Editing a nanobody against a Polyporales transporter

The target is a transporter from Polyporales, or possibly one domain of it: MKLFHRKVQPWEVVEQQSVDAVPMFTEEEQAALDIVNVYDATMSGVYVFELKKVTNLRGAVAFARKTLLQDAATKGYNIFLFEGWKVTRLRRGKQQRAEVRYWGRPAYANKPAPRRQMPPFLAMLDNRND

The starting nanobody, numbered sequentially rather than by an antibody scheme: EVQLVESGGGLVQAGGSLRLSCAASGFTVSDYVIGWYRQAPGKQRVVVASIFLTGYTDYSNSVKGRFTISRDNAKNTVYLQMNSLKPEDTAVYYCAKTLNTLYGDFVESEYYWGQGTQVTVSS

Predicted starting complex, target first:
């Protein structure tokens, strides 16, 4: 016998922003990295965040990147050659959430990167972080 | 009380199919990202499939095209349909609810796990 569930209000999409596959290194930087293995597919992850009153969506995207890189490391990769992300801001009543989809093309580099890598184009989120 | 109960595991020959169920109580499955994870002996627990709030799905490359995650909101249950099973799919399979909270730019993460269900694929 089925019991009726209470109706669940849907989450409303407030806004979305995305960055498509961005090369993370110049040709010179790629040569200097001594890349010995490139995975023939894209890794991705989806992360959901409950947003408190004062939030910075850059933090959500940075967390997503860090987490996906940790997963790539368990598979023998240490960089992404191309990266992209999508942030979807959601609302239901007074609750606010963000969904972050992050993806990258994994590779293994024998040499360290010349600089710390961050998610590309994070400044796009500054104009929408209210 | 939040609970996730996995079922549907078992022994199956390579090439076969299984359907796992994750019955949830204490929360609404469509309010969270629900993932299926697996852990082979001596290995780390890794995600294989996720379904998020809007119904969008994502898969690891190792299962893409063979596994399908789905959600039945009326039954408050998430499923993993596993087709074309291989011996390397042998693992304990877990479903999990993920809750991340963003304070400023700091993230706090919490996972709620089921007890797991064994899947064994014989060659």
């Amino acid at each position: 016998m089925k019991l009726f569930h209470r109706k669940v209000q849907p989450w409303e999409v407030v806004e979305q922003q995305s960055v498509d596959a961005v090369p993370m290194f110049t040709e010179e930087e790629q040569a200097a990295l001594d890349i010995v293995n490139v995975y023939d597919a894209t890794m991705s992850g989806v992360y959901v965040f409950e947003l408190k009153k004062v939030t910075n969506l850059r933090g959500a995207v940075a967390f997503a990147r860090k987490t996906l890189l940790q997963d790539a490391a368990t598979k023998g990769y240490n960089i992404f050659l191309f990266e992209g992300w999508k942030v979807t801001r959601l609302r239901r009543g007074k609750q606010q959430r963000a969904e972050v989809r992050y993806w990258g093309r994994p590779a293994y580099a024998n040499k360290p990167a010349p600089r710390r890598q961050m998610p590309p184009f994070l400044a796009m989120l500054d104009n929408r972080n209210d | 009380e939040v609970q996730l109960v996995e079922s549907g595991g078992g022994l199956v020959q390579a090439g076969g199919s299984l359907r796992l169920s994750c019955a949830a109580s204490g929360f609404t499955v469509s309010d969270y990202v629900i993932g299926w994870y697996r852990q082979a002996p001596g290995k780390q627990r890794v995600v294989v499939a996720s379904i998020f709030l809007t119904g969008y799905t994502d898969y690891s490359n190792s299962v893409k095209g063979r596994f399908t995650i789905s959600r039945d909101n009326a039954k408050n249950t998430v499923y993993l349909q596993m087709n074309s099973l291989k011996p390397e799919d042998t693992a304990v399979y877990y479903c999990a609810k993920t809750l991340n909270t963003l304070y400023g730019d700091f993230v706090e993460s919490e996972y709620y796990w089921g007890q797991g269900t064994q899947v064994t694929v014989s060659s």

All structures and binding effects here are computed, not measured, and may be mistaken.

1. Taken alone, the Asp31Thr variant may well bind less tightly, by prediction, than the parent, meaning the best design so far and here the starting nanobody. In the binder's CDR1, Asp31 forms a salt bridge with target Arg92 and a backbone hydrogen bond to target Arg97. Threonine has no charge to offer Arg92, which probably explains the loss, although the variant cannot be placed reliably on the target. Asp31 stays.

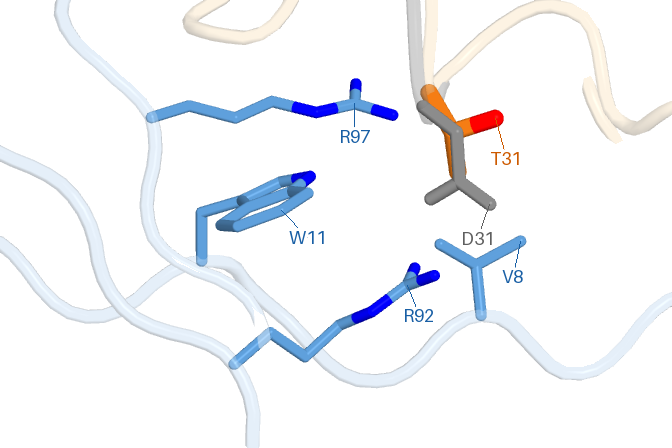
Asp31Thr beside target Val8, Trp11, Arg92 and Arg97, with the old side chain in gray, the new one in orange and target residues in blue. In every panel, a dashed line is a polar contact in that particular model; the discussion ignores those that don't recur across predictions.

2. The variant combining Ser30Glu, Asp58Ala and Tyr103Phe is predicted to be strongly affinity-lowering. In the parent, Ser30 of CDR1 grazes target Val8 and Trp11, Asp58 of CDR2 lightly meets target Ser44, Gly45 and Val46, and Tyr103 of CDR3 rests against target Lys52. The edits add a negative charge in one loop, remove one from another and take a hydroxyl from the third. With no dependable structure for the variant, the loss cannot be assigned to any one edit, and none is kept.

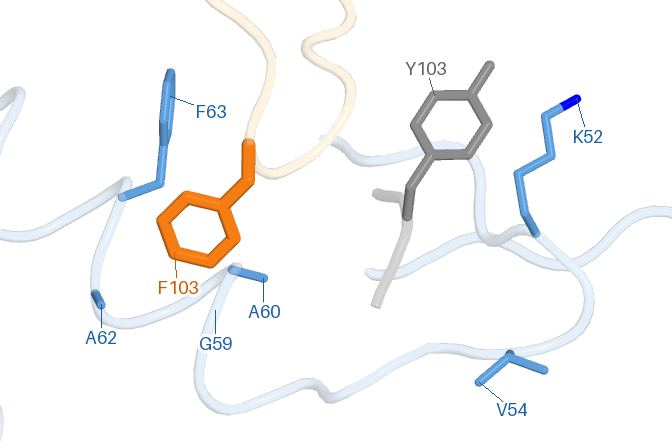
Tyr103Phe, overlaid on the parent's pose, with target Lys52, Val54, Gly59, Ala60, Ala62 and Phe63.

3. Relative to the parent, Leu102Asp is expected to be highly detrimental to binding. Leu102 in CDR3 pairs its backbone with those of target Glu50 and Lys52, and nestles among target Leu51, Thr55, Leu57 and Gly59. Where the aspartate would sit is uncertain, but burying a charge in these largely nonpolar surroundings would mean shedding water for little return. The parent keeps Leu102.

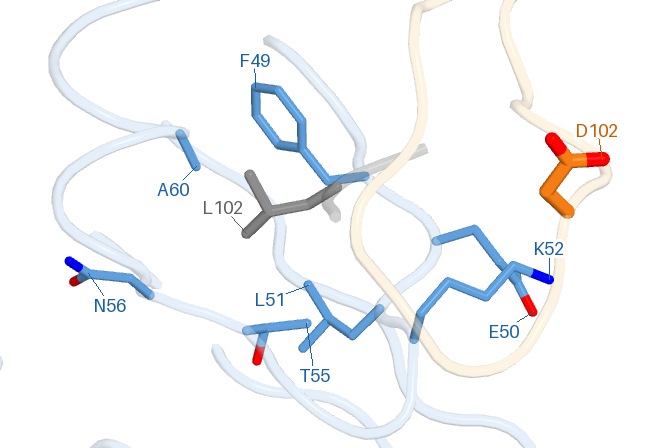
Leu102Asp, overlaid on the parent's pose, near target Phe49, Glu50, Leu51, Lys52 and Thr55.

4. If Asn100Lys goes ahead, the parent is predicted to remain the better binder. Asn100 in CDR3 hydrogen-bonds to the backbone of target Val48, lies against target Phe49 and pairs backbone to backbone with target Glu50. A short, neutral amide suits such a close approach to a strand, and the longer, charged lysine probably cannot reproduce that fit. Its own contacts are unresolved, and the edit is dropped.

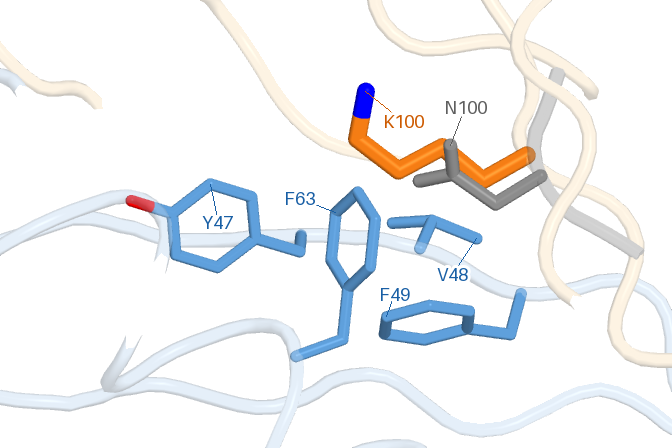
Asn100Lys with target Tyr47, Val48, Phe49 and Phe63.

5. With Leu99Gly, the complex is expected to form far less readily. Leu99 in CDR3 only brushes target Glu50, and the variant has no trustworthy placement, so the contacts do not explain a loss this large. One possibility is that flexible glycine loosens the stretch of loop that presents binder Asn100 and Leu102 to the target. Leu99 is retained.

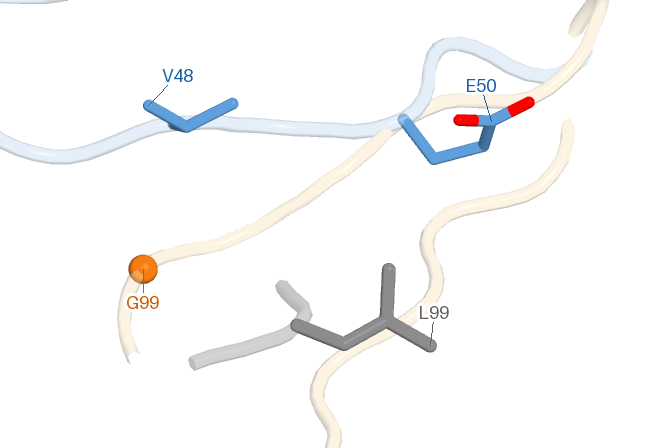
Leu99Gly, overlaid on the parent's pose, beside target Val48 and Glu50.

6. In a word, the prediction for Tyr56Glu is neutral. Tyr56 in CDR2 makes only glancing contact with target Arg101. The new glutamate lies close to the like charge of target Glu99, and elsewhere binder Asp105 loses its contact with target Asn56. Neither change looks helpful, yet the variant fares about the same, which suggests that this position is fairly tolerant. The parent is unchanged.

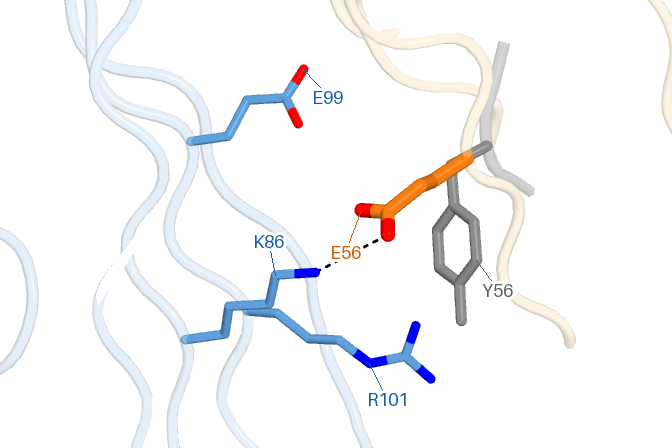
Tyr56Glu with target Lys86, Glu99 and Arg101.

7. On its own, Leu102Ile is predicted to make the nanobody bind less tightly than the parent. Isoleucine matches leucine in size and hydrophobicity but branches next to the backbone. That could disturb the backbone pairing with target Glu50 and Lys52 or the fit against target Leu51 and Leu57, though the variant's structure is too uncertain to say. Read with Leu102Asp, the result suggests that both shape and nonpolar character matter here. Leucine stays.

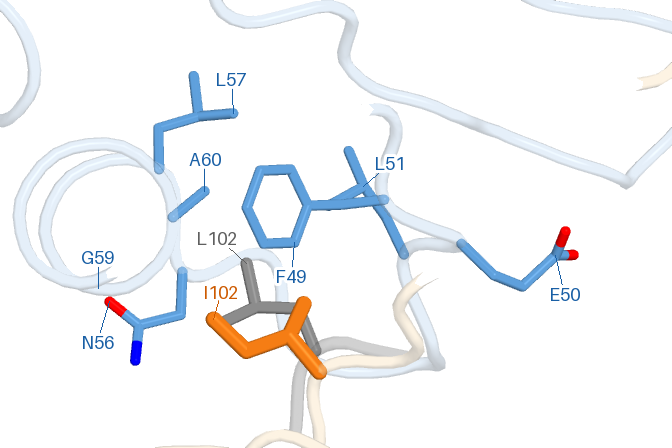
Leu102Ile among target Phe49, Glu50, Leu51, Asn56, Leu57 and Gly59.

8. Variant Leu53Phe is computed to be affinity-enhancing. Leu53 in CDR2 sits against target Trp11 and Val48 and makes a backbone hydrogen bond to target Glu99. Phenylalanine gives up that bond but keeps the packing and extends it to target Leu90 and Arg97. The larger ring plausibly covers more of this mostly hydrophobic patch. The variant with Phe53 becomes the parent.

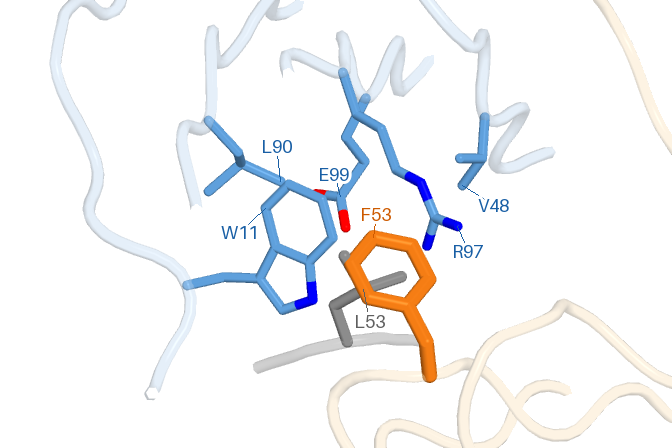
Leu53Phe with target Trp11, Val48, Leu90, Arg97 and Glu99.

9. Together, Phe53Leu, Thr98Val and Asp105Gly are expected to be very detrimental to binding relative to the parent. The first edit removes the ring that reaches target Leu90 and Arg97. In CDR3, Thr98 has no consistent contact with the target, while Asp105 leans on target Asn56. Undoing the previous gain probably contributes, and the other edits may alter the shape of CDR3, but their shares cannot be separated and no clear binding arrangement emerges. All three are discarded.

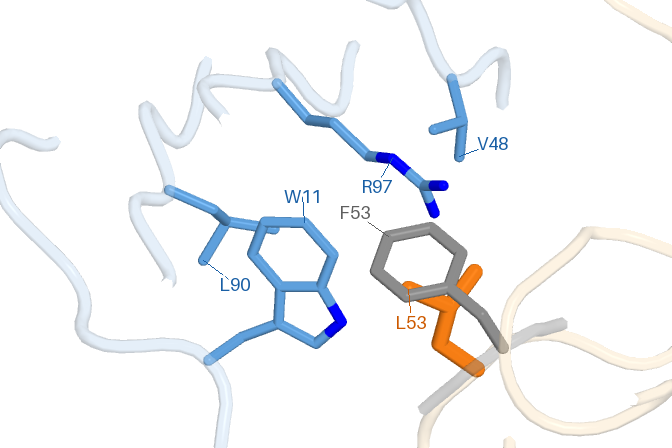
Phe53Leu with target Trp11, Val48, Leu90 and Arg97.

10. If Phe52Pro goes ahead, the parent is predicted to be outperformed as a binder. Phe52 in CDR2 contacts target Val46 and Val48, whereas proline touches only Val46. The gains appear nearby: binder Thr54 now packs against and hydrogen-bonds to target Glu99, and binder Asp58 hydrogen-bonds to target Ser44. A smaller residue with a restricted backbone may let CDR2 settle so that its polar groups find partners. Pro52 is carried forward alongside Phe53.

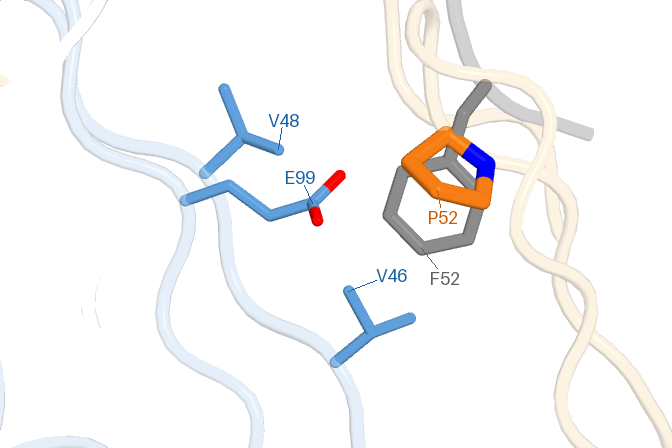
Phe52Pro beside target Val46, Val48 and Glu99.

11. With Ser109Lys, the complex is predicted to form much less readily. Ser109 in CDR3 scarcely reaches target Phe63. Lysine packs against that ring and binder Leu99 gains contact with target Val48, but binder Leu102 loses contact with target Gly59. A long, charged side chain beside a hydrophobic surface may push the loop out of its preferred seat, although these small shifts do not fully explain the size of the loss. Ser109 remains.

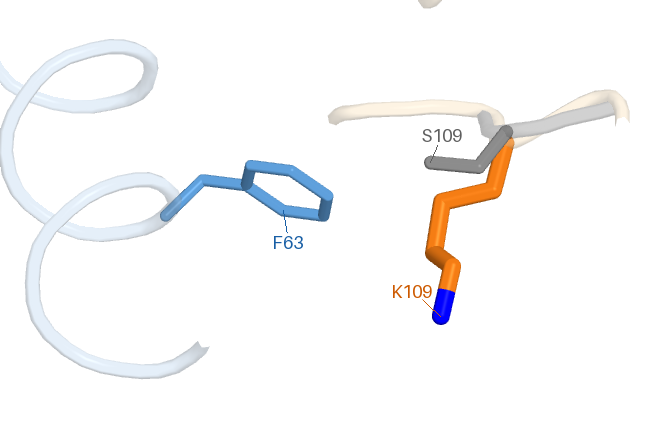
Ser109Lys next to target Phe63.

12. Summed up briefly, the prediction for Val107Trp is far worse. Val107 in CDR3 fits against target Phe49 and Phe63, while tryptophan keeps only Phe63. Other parts of the loop also let go: binder Leu102 leaves target Gly59, and target Asn56 loses both its backbone hydrogen bond with binder Gly104 and its packing with binder Asp105. In this parent, the bulky indole seems to displace CDR3. The edit is not adopted.

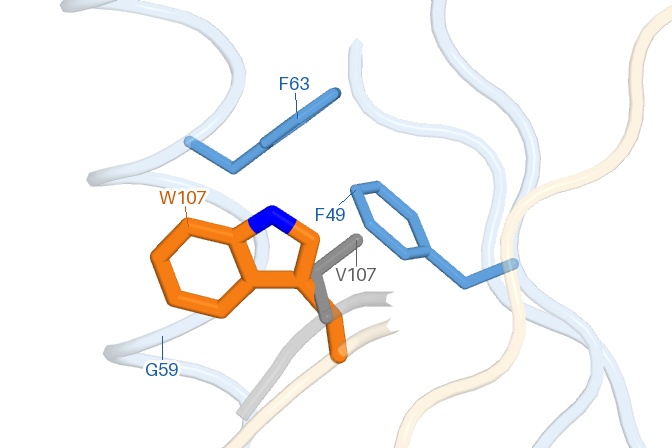
Val107Trp with target Phe49, Gly59 and Phe63.

13. Taken together, Phe53Ile, Tyr56Ile and Val107Trp are predicted to make the nanobody bind far more tightly than the parent. Ile53 keeps target Trp11, Val48 and Leu90, gives up Arg97 and restores the backbone hydrogen bond to target Glu99. Tyr56, which in this parent packs against and hydrogen-bonds to target Arg101, gives way to an isoleucine that holds Arg101 through a backbone hydrogen bond. Trp107 keeps valine's contacts with target Phe49 and Phe63 and adds Glu50, Gly59 and Ala60, spanning strand and helix. Elsewhere, binder Asp31 gains a hydrogen bond to target Trp11, and binder Val33 and Pro52 meet target Tyr47 and Glu99, respectively. Binder Val46 and Thr101 part from target Thr74 and Lys52, respectively, and binder Asp58 loses its bond to the backbone of target Gly45. Since Val107Trp alone fares so poorly, the smaller CDR2 side chains may allow a seating that accommodates the indole, but no single edit can take the credit. All three enter the new parent.

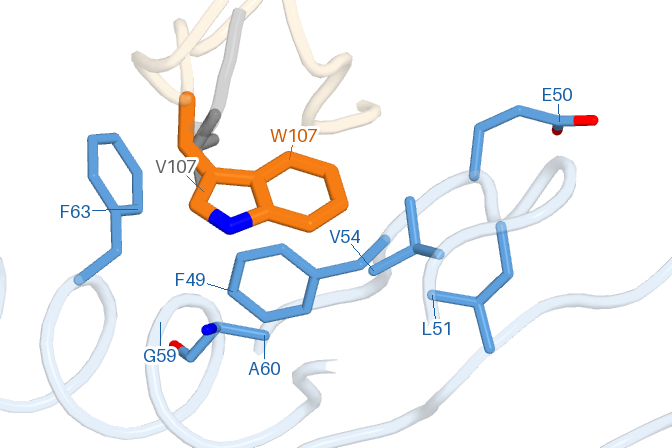
Val107Trp among target Phe49, Glu50, Leu51, Val54, Gly59, Ala60 and Phe63.

14. Variant Asp58Arg is computed to be sharply affinity-lowering. By now Asp58 in CDR2 hydrogen-bonds to target Ser44, lies against Ser44 and Gly45, and forms a salt bridge with target Arg101. Arginine would replace that attraction with repulsion and need more room, a likely reason for the loss, although its position cannot be modelled with confidence. Asp58 is kept.

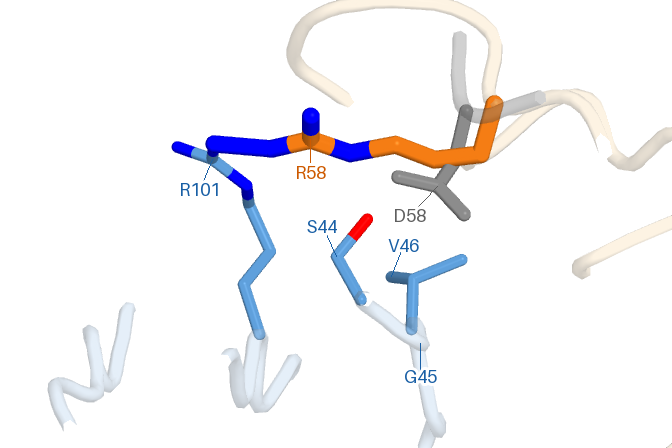
Asp58Arg with target Ser44, Gly45, Val46 and Arg101.

15. Relative to the parent, the combination of Thr28Asp, Tyr32Thr and Thr54Asn is expected to be severely detrimental to binding. In CDR1, position 28 has no lasting target contact before or after, and position 32 only skims target Arg97 either way. In CDR2, Thr54 grips target Glu99 through packing and through backbone and side-chain hydrogen bonds, whereas asparagine merely grazes target Val13, Gln16, Thr88 and Glu99. Binder Val33 also loses target Tyr47, and binder Thr57 loses its backbone hydrogen bond to target Arg101. The contacts point toward a loosened CDR2, but no variant tests Thr54Asn alone. The parent stands.

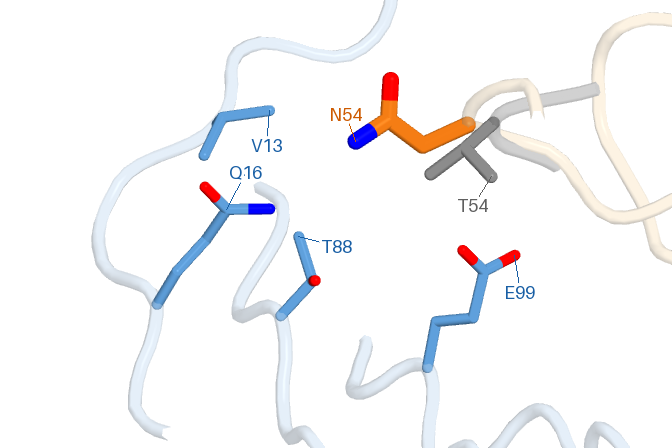
Thr54Asn with target Val13, Gln16, Thr88 and Glu99.

The best design overall is the one from trial 13. It differs from the start by Phe52Pro, Leu53Ile, Tyr56Ile and Val107Trp, has a confidently modelled interface and is predicted to bind far better than the starting nanobody.

Its sequence is: EVQLVESGGGLVQAGGSLRLSCAASGFTVSDYVIGWYRQAPGKQRVVVASIPITGITDYSNSVKGRFTISRDNAKNTVYLQMNSLKPEDTAVYYCAKTLNTLYGDFWESEYYWGQGTQVTVSS

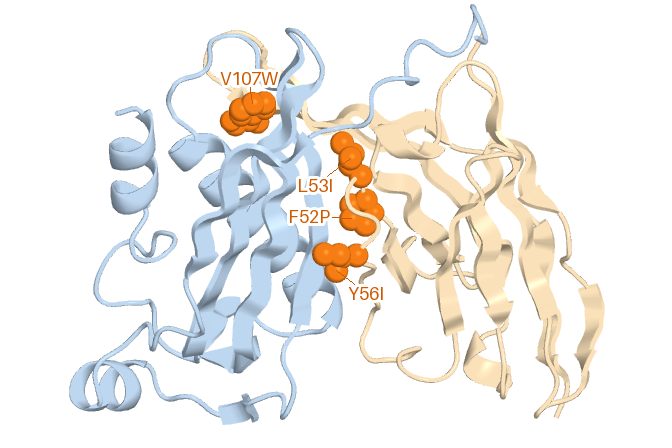
The whole final complex, with the target in pale blue, the binder in pale orange and the side chains that differ from the start as orange spheres.

Against this target, the predictions favor a binder that combines hydrogen bonds along the target's strands with well-fitted hydrophobic packing. Acidic side chains are preferred at binder positions 31 and 58, opposite target Arg92 and Arg101. In CDR2, the predictions favor a compact proline at 52 over target Val46, a hydrophobic residue at 53 that reaches target Trp11, Val48 and Leu90, and a threonine at 54 that can hydrogen-bond to target Glu99. Position 56 appears more forgiving, and in the best design it holds target Arg101 through a backbone hydrogen bond.

In CDR3, the predictions favor leucine at 99 and asparagine at 100 along target Val48, Phe49 and Glu50. Leucine is also preferred to aspartate or isoleucine at 102 in the starting design, though it is not among the main contacts of the final one. Tryptophan at 107 covers the surface between target Phe49 and Phe63, but is favored only in the company of Ile53 and Ile56, so an edit that fails alone can still merit testing in combination. The changes to avoid, by these predictions, are removing or reversing the acidic charges at 31 and 58, placing charged side chains at 100, 102 or 109, putting glycine at 99, and adding bulk at 107 without the accompanying CDR2 edits.